# Designing a minibinder for a GUN4-like domain

The target is a GUN4-like domain-containing protein from Chlorophyta.

Target sequence: MESEAGMDYSTLKGLLAGGEFQAADDETRDLLIRLAGPEAVKRKWVYFTEVKFIPAADLQTMDALWRAASGGKFGYSVQKELWVQNRRYWEKFFKAIDWVQGEHNIYRKWPAGFTYSLKAAKGHLPLTNALRGTQLFKAIMEHPAFEKSKADARPDWLK

Starting binder: MKFYILVIYFPSGDVRLEPFEGDSPDEAEKFGKESGYPYEIYEFDTMEANIAKNDELFEKYYPN

A model of the two together, with the target as the first chain:
């Protein structure tokens, strides 16, 4: 498990190997906050402009662990692929990964409204706090860690 | 450089928060108008004030 930031991913790996997806999601959130730096740790969430400073190797390690534990169902790269397949349209993407519900596409209530098992929709995990806006998730999806995705070959009209 | 929070209001009582940074509120206004729902935009001189407001709004609408 590679880390430019000197993080230990053994807890995340163990939780995923045991099928403990809710705890693995919580660990992923904590790792992301710690990777974003001391101000994110103090506030207990990541401000979207902090994502660009997270090393690509660390994001790729977390993604690979989620993919390996889920047979390719979960992970940031899986979410990126689905986001681009849905033309980067947030409403369609959030419906596809089952993060929203109802007539107005309201975000599911965290934590109990989400599904922490392989029965969940493709791309459902790991969770990102979209209640604070799509800009955080956009910053993760557009991080250099995921540039080699087939999904980056998007039509010009999306830009 | 200014800091913005767009708040979109849904009939359910839920909100969507969208932070922006820039020299004008234009990006936030475009996002708000495109949503098709009522919205407000807050403007701050510092990132710290913007973050504090984000936390205030988040705790107001999602107090868990």
């Amino acid at each position: 498990m590679e880390s430019e930031a000197g993080m230990d991913y053994s807890t995340l790996k163990g939780l995923l190997a045991g099928g403990e997806f809710q705890a693995a999601d919580d660990e992923t959130r904590d790792l992301l906050i710690r990777l974003a730096g001391p101000e994110a740790v103090k506030r207990k969430w990541v401000y979207f402009t902090e994502v660009k400073f997270i090393p690509a190797a660390d994001l790729q390690t977390m993604d690979a662990l989620w993919r390996a534990a889920s047979g390719g169902k979960f992970g940031y790269s899986v979410q990126k692929e689905l986001w681009v397949q849905n033309r980067r349209y947030w409403e369609k993407f959030f419906k596809a990964i089952d993060w929203v519900q109802g007539e107005h596409n309201i975000y599911r209530k965290w934590p109990a409204g989400f599904t922490y098992s392989l029965k969940a929709a493709k791309g459902h995990l790991p969770l990102t706090n979209a209640l604070r806006g799509t800009q955080l998730f956009k910053a993760i999806m557009e991080h250099p860690a995921f540039e080699k995705s087939k999904a980056d070959a998007r039509p010009d009209w999306l830009k | 450089m200014k800091f913005y929070i767009l708040v979109i209001y849904f009939p359910s009582g839920d909100v969507r928060l969208e932070p922006f940074e820039g020299d004008s509120p234009d990006e936030a206004e475009k996002f708000g108008k495109e949503s098709g729902y009522p919205y407000e935009i807050y403007e701050f001189d510092t990132m710290e004030a913007n973050i504090a407001k984000n936390d205030e709004l988040f705790e107001k609408y999602y107090p868990n």

Every structure and binding outcome here comes from computation, with nothing measured.

## Around target W45, Y47 and F48

Problem 1. On binder strand 2, E21 hydrogen-bonds to target Y47 and touches F48. On binder helix 2, I51 rests against target R43, W45 and Y47. Would E21Y with I51A be a gain or a loss for predicted binding?

Solution. Neither one, so the starting binder remains the working design. Y21 only grazes target F48, and A51 keeps target W45 and Y47. New contacts may compensate: binder F3 and N50 lean on target Y47, and binder N54 on target R132.

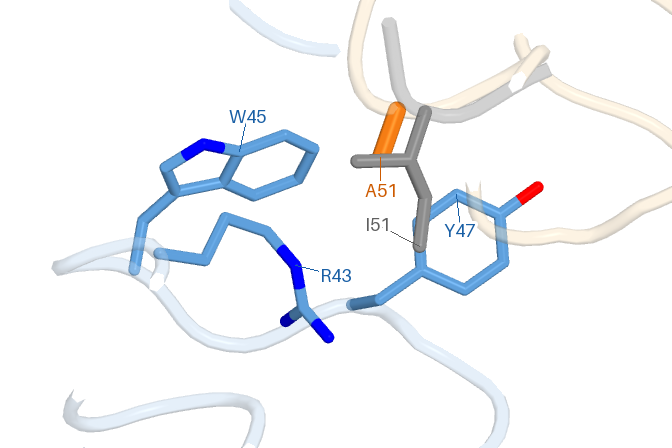
I51A beside target R43, W45 and Y47, with the old side chain gray, the new one orange and target residues blue. Each close-up shows one of several predicted models, with close polar atoms joined by dashes; some don't hold up in repeat predictions, and the text doesn't count them.

Problem 2. This candidate combines E21F, at the same contact with target Y47 and F48, with F58L in helix 2, where phenylalanine touches target L131 and R132. Does it lose predicted affinity?

Solution. Yes, and it is set aside. No reliable bound arrangement emerges, so contacts cannot show which substitution is responsible.

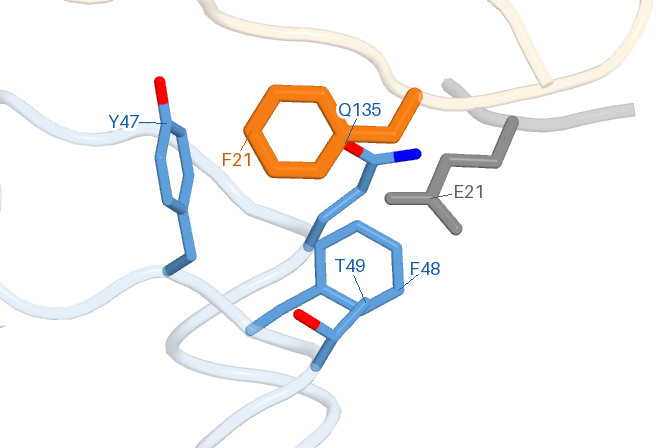
E21F with target Y47, F48, T49 and Q135.

Problem 3. True or false: with I51M, replacing the isoleucine against target R43, W45 and Y47, the binder is no longer expected to bind as well as the working design.

Solution. True, it is predicted to bind less well, and I51 stays. Methionine reaches the same residues, so contacts do not explain the loss. Its more flexible chain may cost more to hold in place.

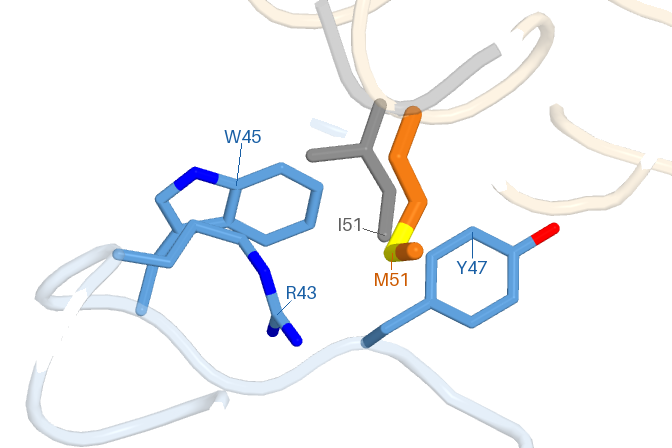
I51M with target R43, W45 and Y47.

Problem 4. N50, in binder helix 2, hydrogen-bonds to target Y47. Would N50H be a gain or a loss for modelled binding?

Solution. A loss, leaving the working design unchanged. Histidine keeps the bond and lies against target Y47 and F48, but binder E21 loses its bond to target Y47, and binder L17 its contact with target R132. These losses may outweigh the added packing.

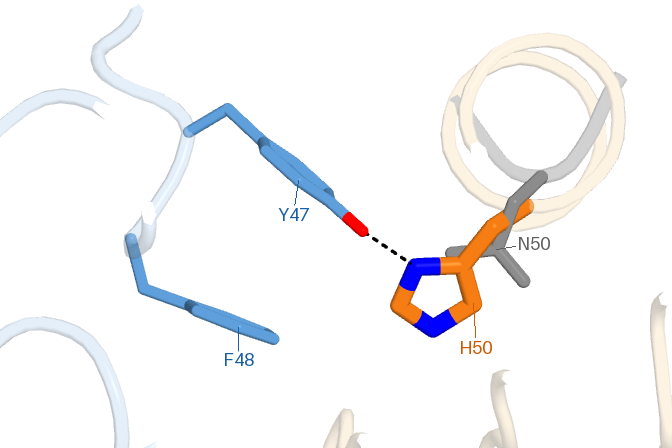
N50H with target Y47 and F48.

Problem 5. N50H, beside target Y47, now comes with P19L on strand 2, where proline touches target F48 and Q135. Does this candidate lose predicted affinity?

Solution. No, it gains, and becomes the working design. L19 meets target W45 and F48, while H50 touches and hydrogen-bonds to target Y47. Since N50H alone does worse, leucine appears to make the difference, probably by covering aromatic surface with a larger hydrophobic side chain.

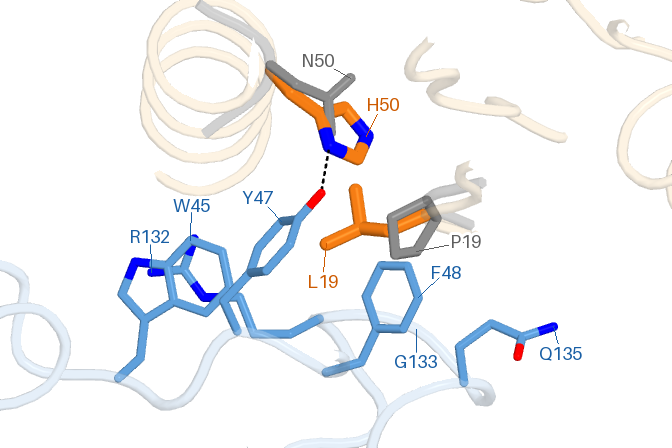
P19L and N50H with target residues including W45, Y47, F48 and Q135.

## From target H104 to R132 and T134

Problem 6. Binder loop residue P11 touches target H104, and M47 in binder helix 2 touches target Y47. True or false: with P11Y and M47H, predicted binding falls below that of the working design.

Solution. True, by a wide margin, and neither is kept. H47 still meets target Y47, but Y11 finds no lasting partner. Losing proline's contact and rigidity is a plausible cause, although M47H may contribute.

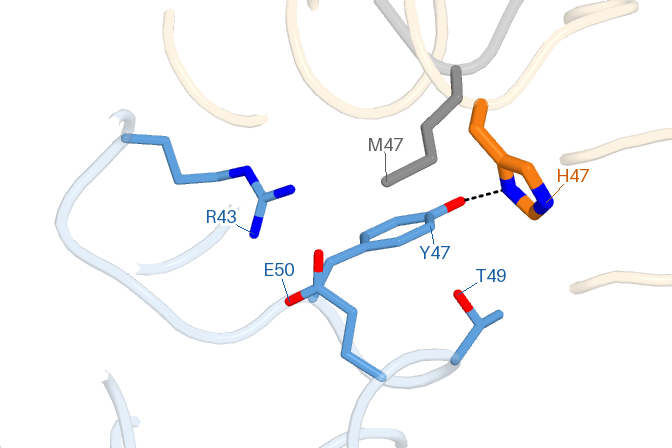
M47H with target R43, Y47, T49 and E50.

Problem 7. Binder E21 now touches only target F48. N54, in binder helix 2, touches target W45 and hydrogen-bonds to R132. Would E21Q with N54H be a gain or a loss for computed binding?

Solution. A gain, and both join the working design. Q21 restores the hydrogen bond to target Y47 and touches F48 and T49. H54 keeps asparagine's contacts and adds packing against target R132. Either substitution, or both, could account for the improvement.

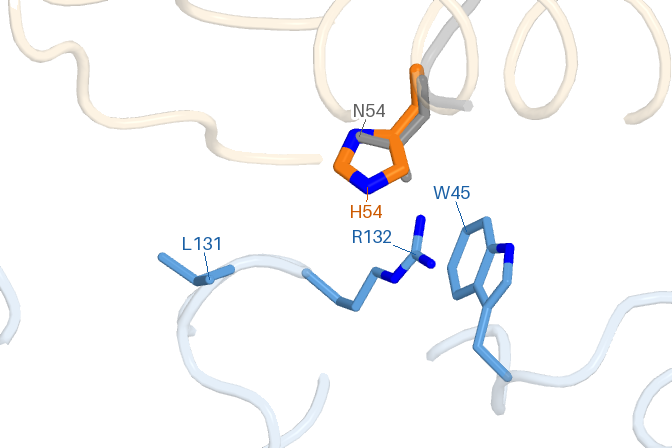
N54H with target W45, L131 and R132.

Problem 8. E34, in binder helix 1, has no consistent contact with the target. Does the E34K candidate lose predicted affinity?

Solution. No, it is preserved, and the working design keeps E34. Lysine reaches target Y89, but this peripheral contact seems to add little.

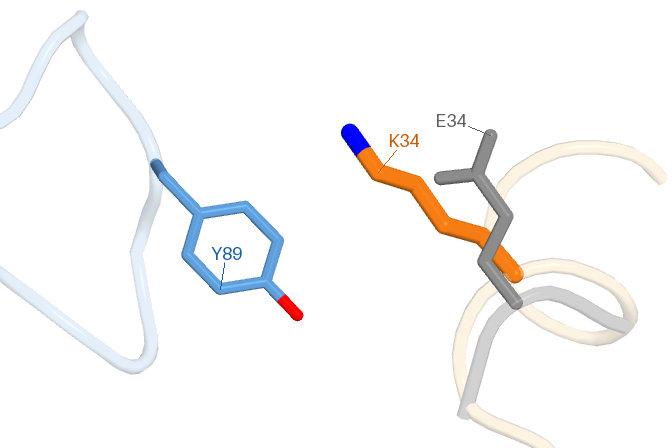
E34K with target Y89.

Problem 9. Binder P11 touches target H104, while R16 on strand 2 lies against target Y107 and hydrogen-bonds to it. True or false: with P11N and R16Y, the binder is no longer expected to bind as well.

Solution. True, predicted binding is far weaker, and the candidate is dropped. It cannot be placed reliably on the target. Both candidates that replace P11 fare badly, suggesting that proline matters, but neither isolates it.

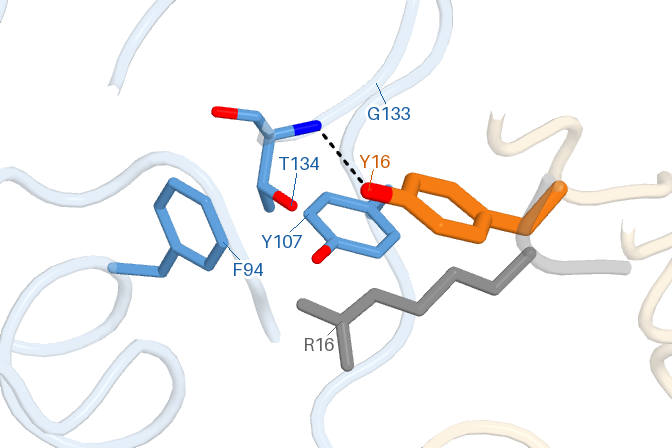
R16Y with target F94, Y107, G133 and T134.

Problem 10. E18, on binder strand 2, touches target G133 and T134, hydrogen-bonding to the threonine's backbone and side chain. Binder loop residue Y37 touches and hydrogen-bonds to target H104. Would E18T with Y37R be a gain or a loss for predicted binding?

Solution. A large loss, so neither is retained. The modelled complex is too uncertain to read. Threonine may be too short for glutamate's bonds, and arginine may suit target H104 poorly, but their effects cannot be separated.

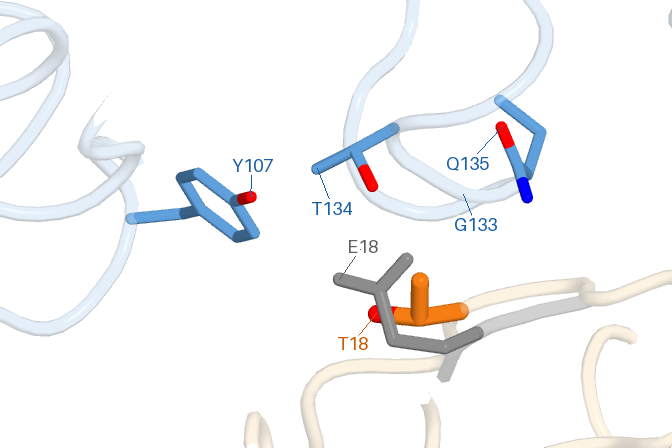
E18T with target Y107, G133, T134 and Q135.

## The binder's strands and helix 2

Problem 11. I5, on binder strand 1, makes no persistent target contact. Does the I5N candidate lose predicted affinity?

Solution. No, it gains, and I5N enters the working design. N5 has no regular target partner either. Binder L19 and Q21 now rest against target Y47, while binder D55 loses its hydrogen bond to target W45 and salt bridge with R132. The effect may be an indirect shift in the fold, though the contacts do not settle this.

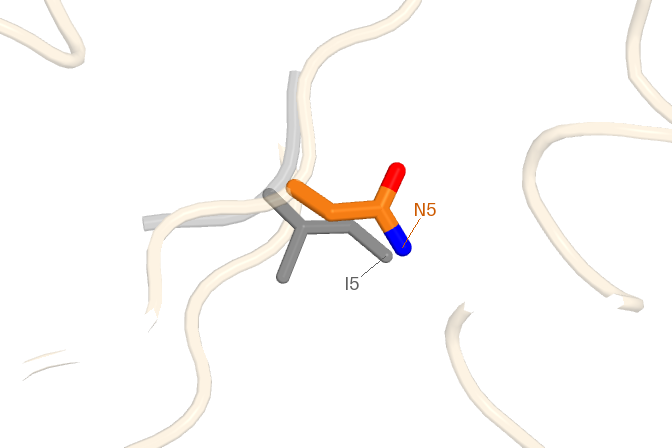
I5N, with no target residue close enough to draw.

Problem 12. Binder I51 still sits against target R43, W45 and Y47. True or false: with I51R, modelled binding no longer matches that of the working design.

Solution. True, it is weaker, and I51 stays. Arginine keeps target Y47 and forms a salt bridge with target E50, but leaves W45 and brings its positive charge near R43. Repulsion and lost packing probably outweigh the bridge.

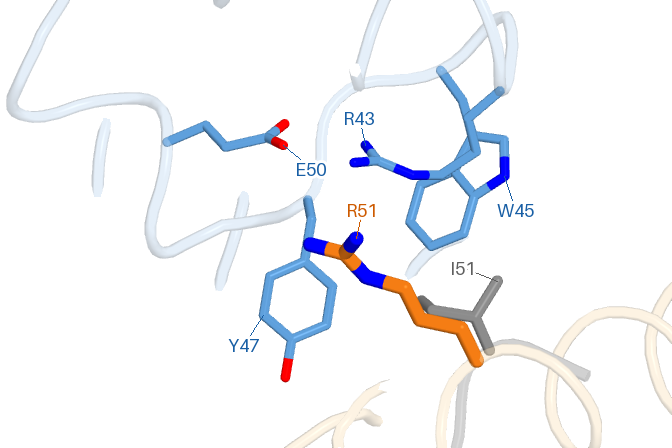
I51R with target R43, W45, Y47 and E50.

Problem 13. Y37F removes the hydroxyl from the binder tyrosine bonded to target H104, and I51L reshapes the side chain against target R43, W45 and Y47. Would the pair be a gain or a loss for predicted binding?

Solution. Neither one, and the working design stands. F37 still touches target H104, and L51 keeps target W45 and Y47. Binder L17 gains a backbone hydrogen bond with target G133, while binder L19 loses target F48. The hydroxyl and the R43 contact seem dispensable in this combination.

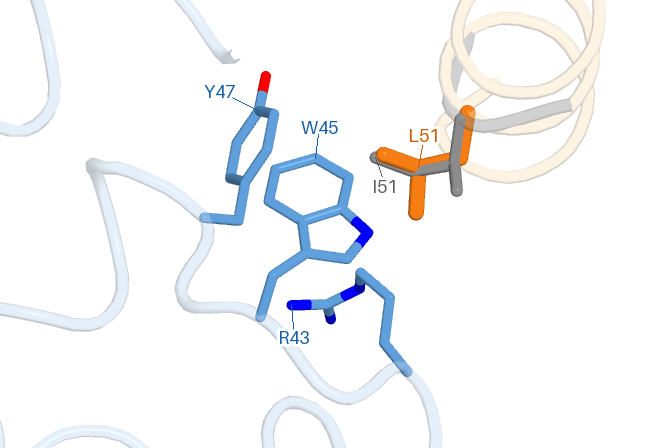
I51L with target R43, W45 and Y47.

Problem 14. Binder R16 now touches target Y107 and hydrogen-bonds to the N105 backbone, while binder L19 covers target W45, Y47 and F48. Does a candidate with R16M and L19D lose predicted affinity?

Solution. Yes, and it is set aside. M16 keeps only target Y107. D19 retains target Y47 and F48 and adds a backbone hydrogen bond to Q135, but leaves W45. Binder F20 and Q21 also lose packing, although binder L17 and D55 regain polar contacts. A charge on the aromatic patch, the missing arginine bond, or both may be responsible.

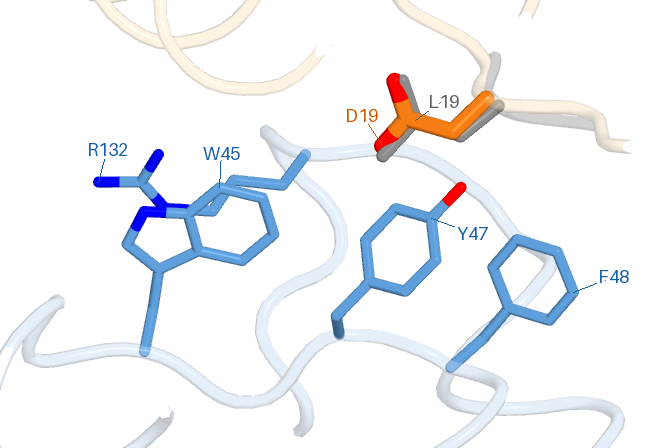
L19D with target W45, Y47, F48 and R132.

Problem 15. Binder M47 leans on target Y47. True or false: with M47L, the binder is no longer expected to bind as well.

Solution. False; it is predicted to bind about as well, and M47 remains. Leucine makes the same contact, suggesting that either hydrophobic side chain serves.

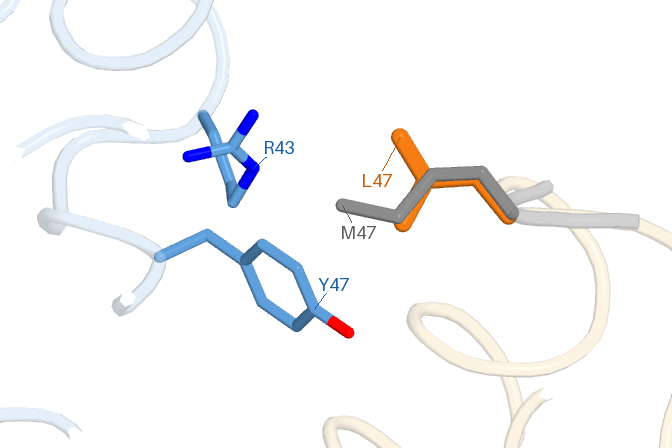
M47L with target R43 and Y47.

Problem 16. Binder H54 touches target W45 and R132 and hydrogen-bonds to the latter. Would H54S be a gain or a loss for computed binding?

Solution. Neither one, so H54 stays. Serine keeps the target W45 contact and R132 bond. Binder L17 and L19 now meet target R132, perhaps replacing the ring's packing, and L17 gains a backbone bond with target G133.

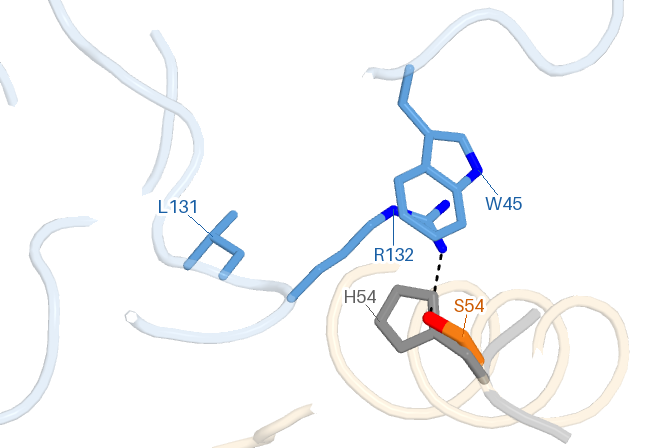
H54S with target W45, L131 and R132.

Problem 17. Binder E18 touches target G133 and bonds to T134, and binder L19 covers target W45, Y47 and F48. Does a candidate with E18H and L19K lose predicted affinity?

Solution. Yes, and neither is adopted. H18 keeps the bonds to target T134 but loses G133. K19 keeps target W45 and Y47 and bonds to the R132 backbone, but loses F48. Binder F10 shifts from target I106 to E91, and binder Y37 leaves target H104. These shifts, or charge on the aromatic patch, may outweigh the hydrogen bonds gained.

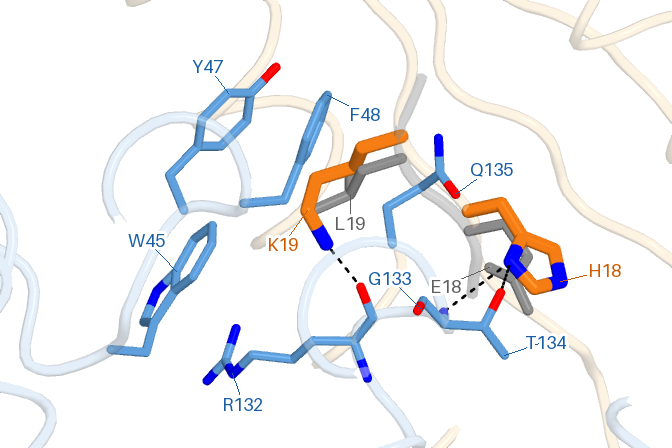
E18H and L19K with target residues including W45, Y47, F48, R132 and T134.

## What the target wants from a binder

The best design carries I5N, P19L, E21Q, N50H and N54H, and is predicted to bind far better than the starting binder.

Final sequence: MKFYNLVIYFPSGDVRLELFQGDSPDEAEKFGKESGYPYEIYEFDTMEAHIAKHDELFEKYYPN

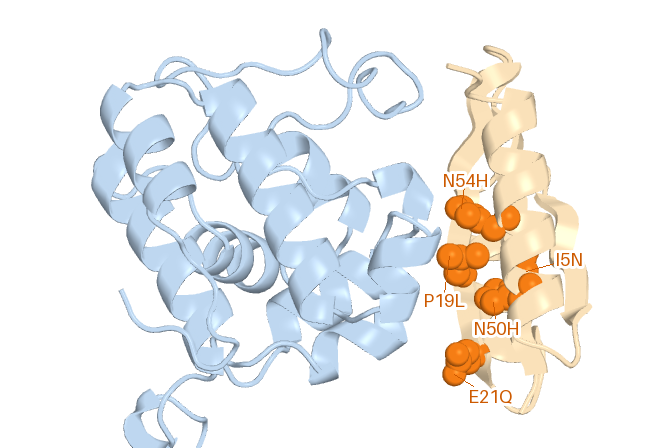
The final complex, with the target pale blue, the binder pale orange and side chains that differ from the start as orange spheres.

The predictions favor hydrophobic cover for target W45, Y47 and F48: leucine at binder position 19, methionine or leucine at 47, and a compact nonpolar residue such as isoleucine at 51. Binder Q21 and H50 add hydrogen bonds to target Y47, though N50H alone is unfavorable. At binder position 54, histidine or serine supplies a bond to target R132, with binder F58 and Y62 covering target L131 nearby.

Across the rest of the site, the predictions favor keeping binder E18 bonded to target T134, R16 against target Y107, and both P11 and an aromatic residue at 37 against target H104. That evidence comes from paired substitutions, so individual contributions are uncertain. Asparagine at binder position 5 is favored even without direct contact.

The predictions disfavor long, flexible methionine or arginine at binder position 51 and, less certainly, a charge of either sign at 19 or the replacement of P11.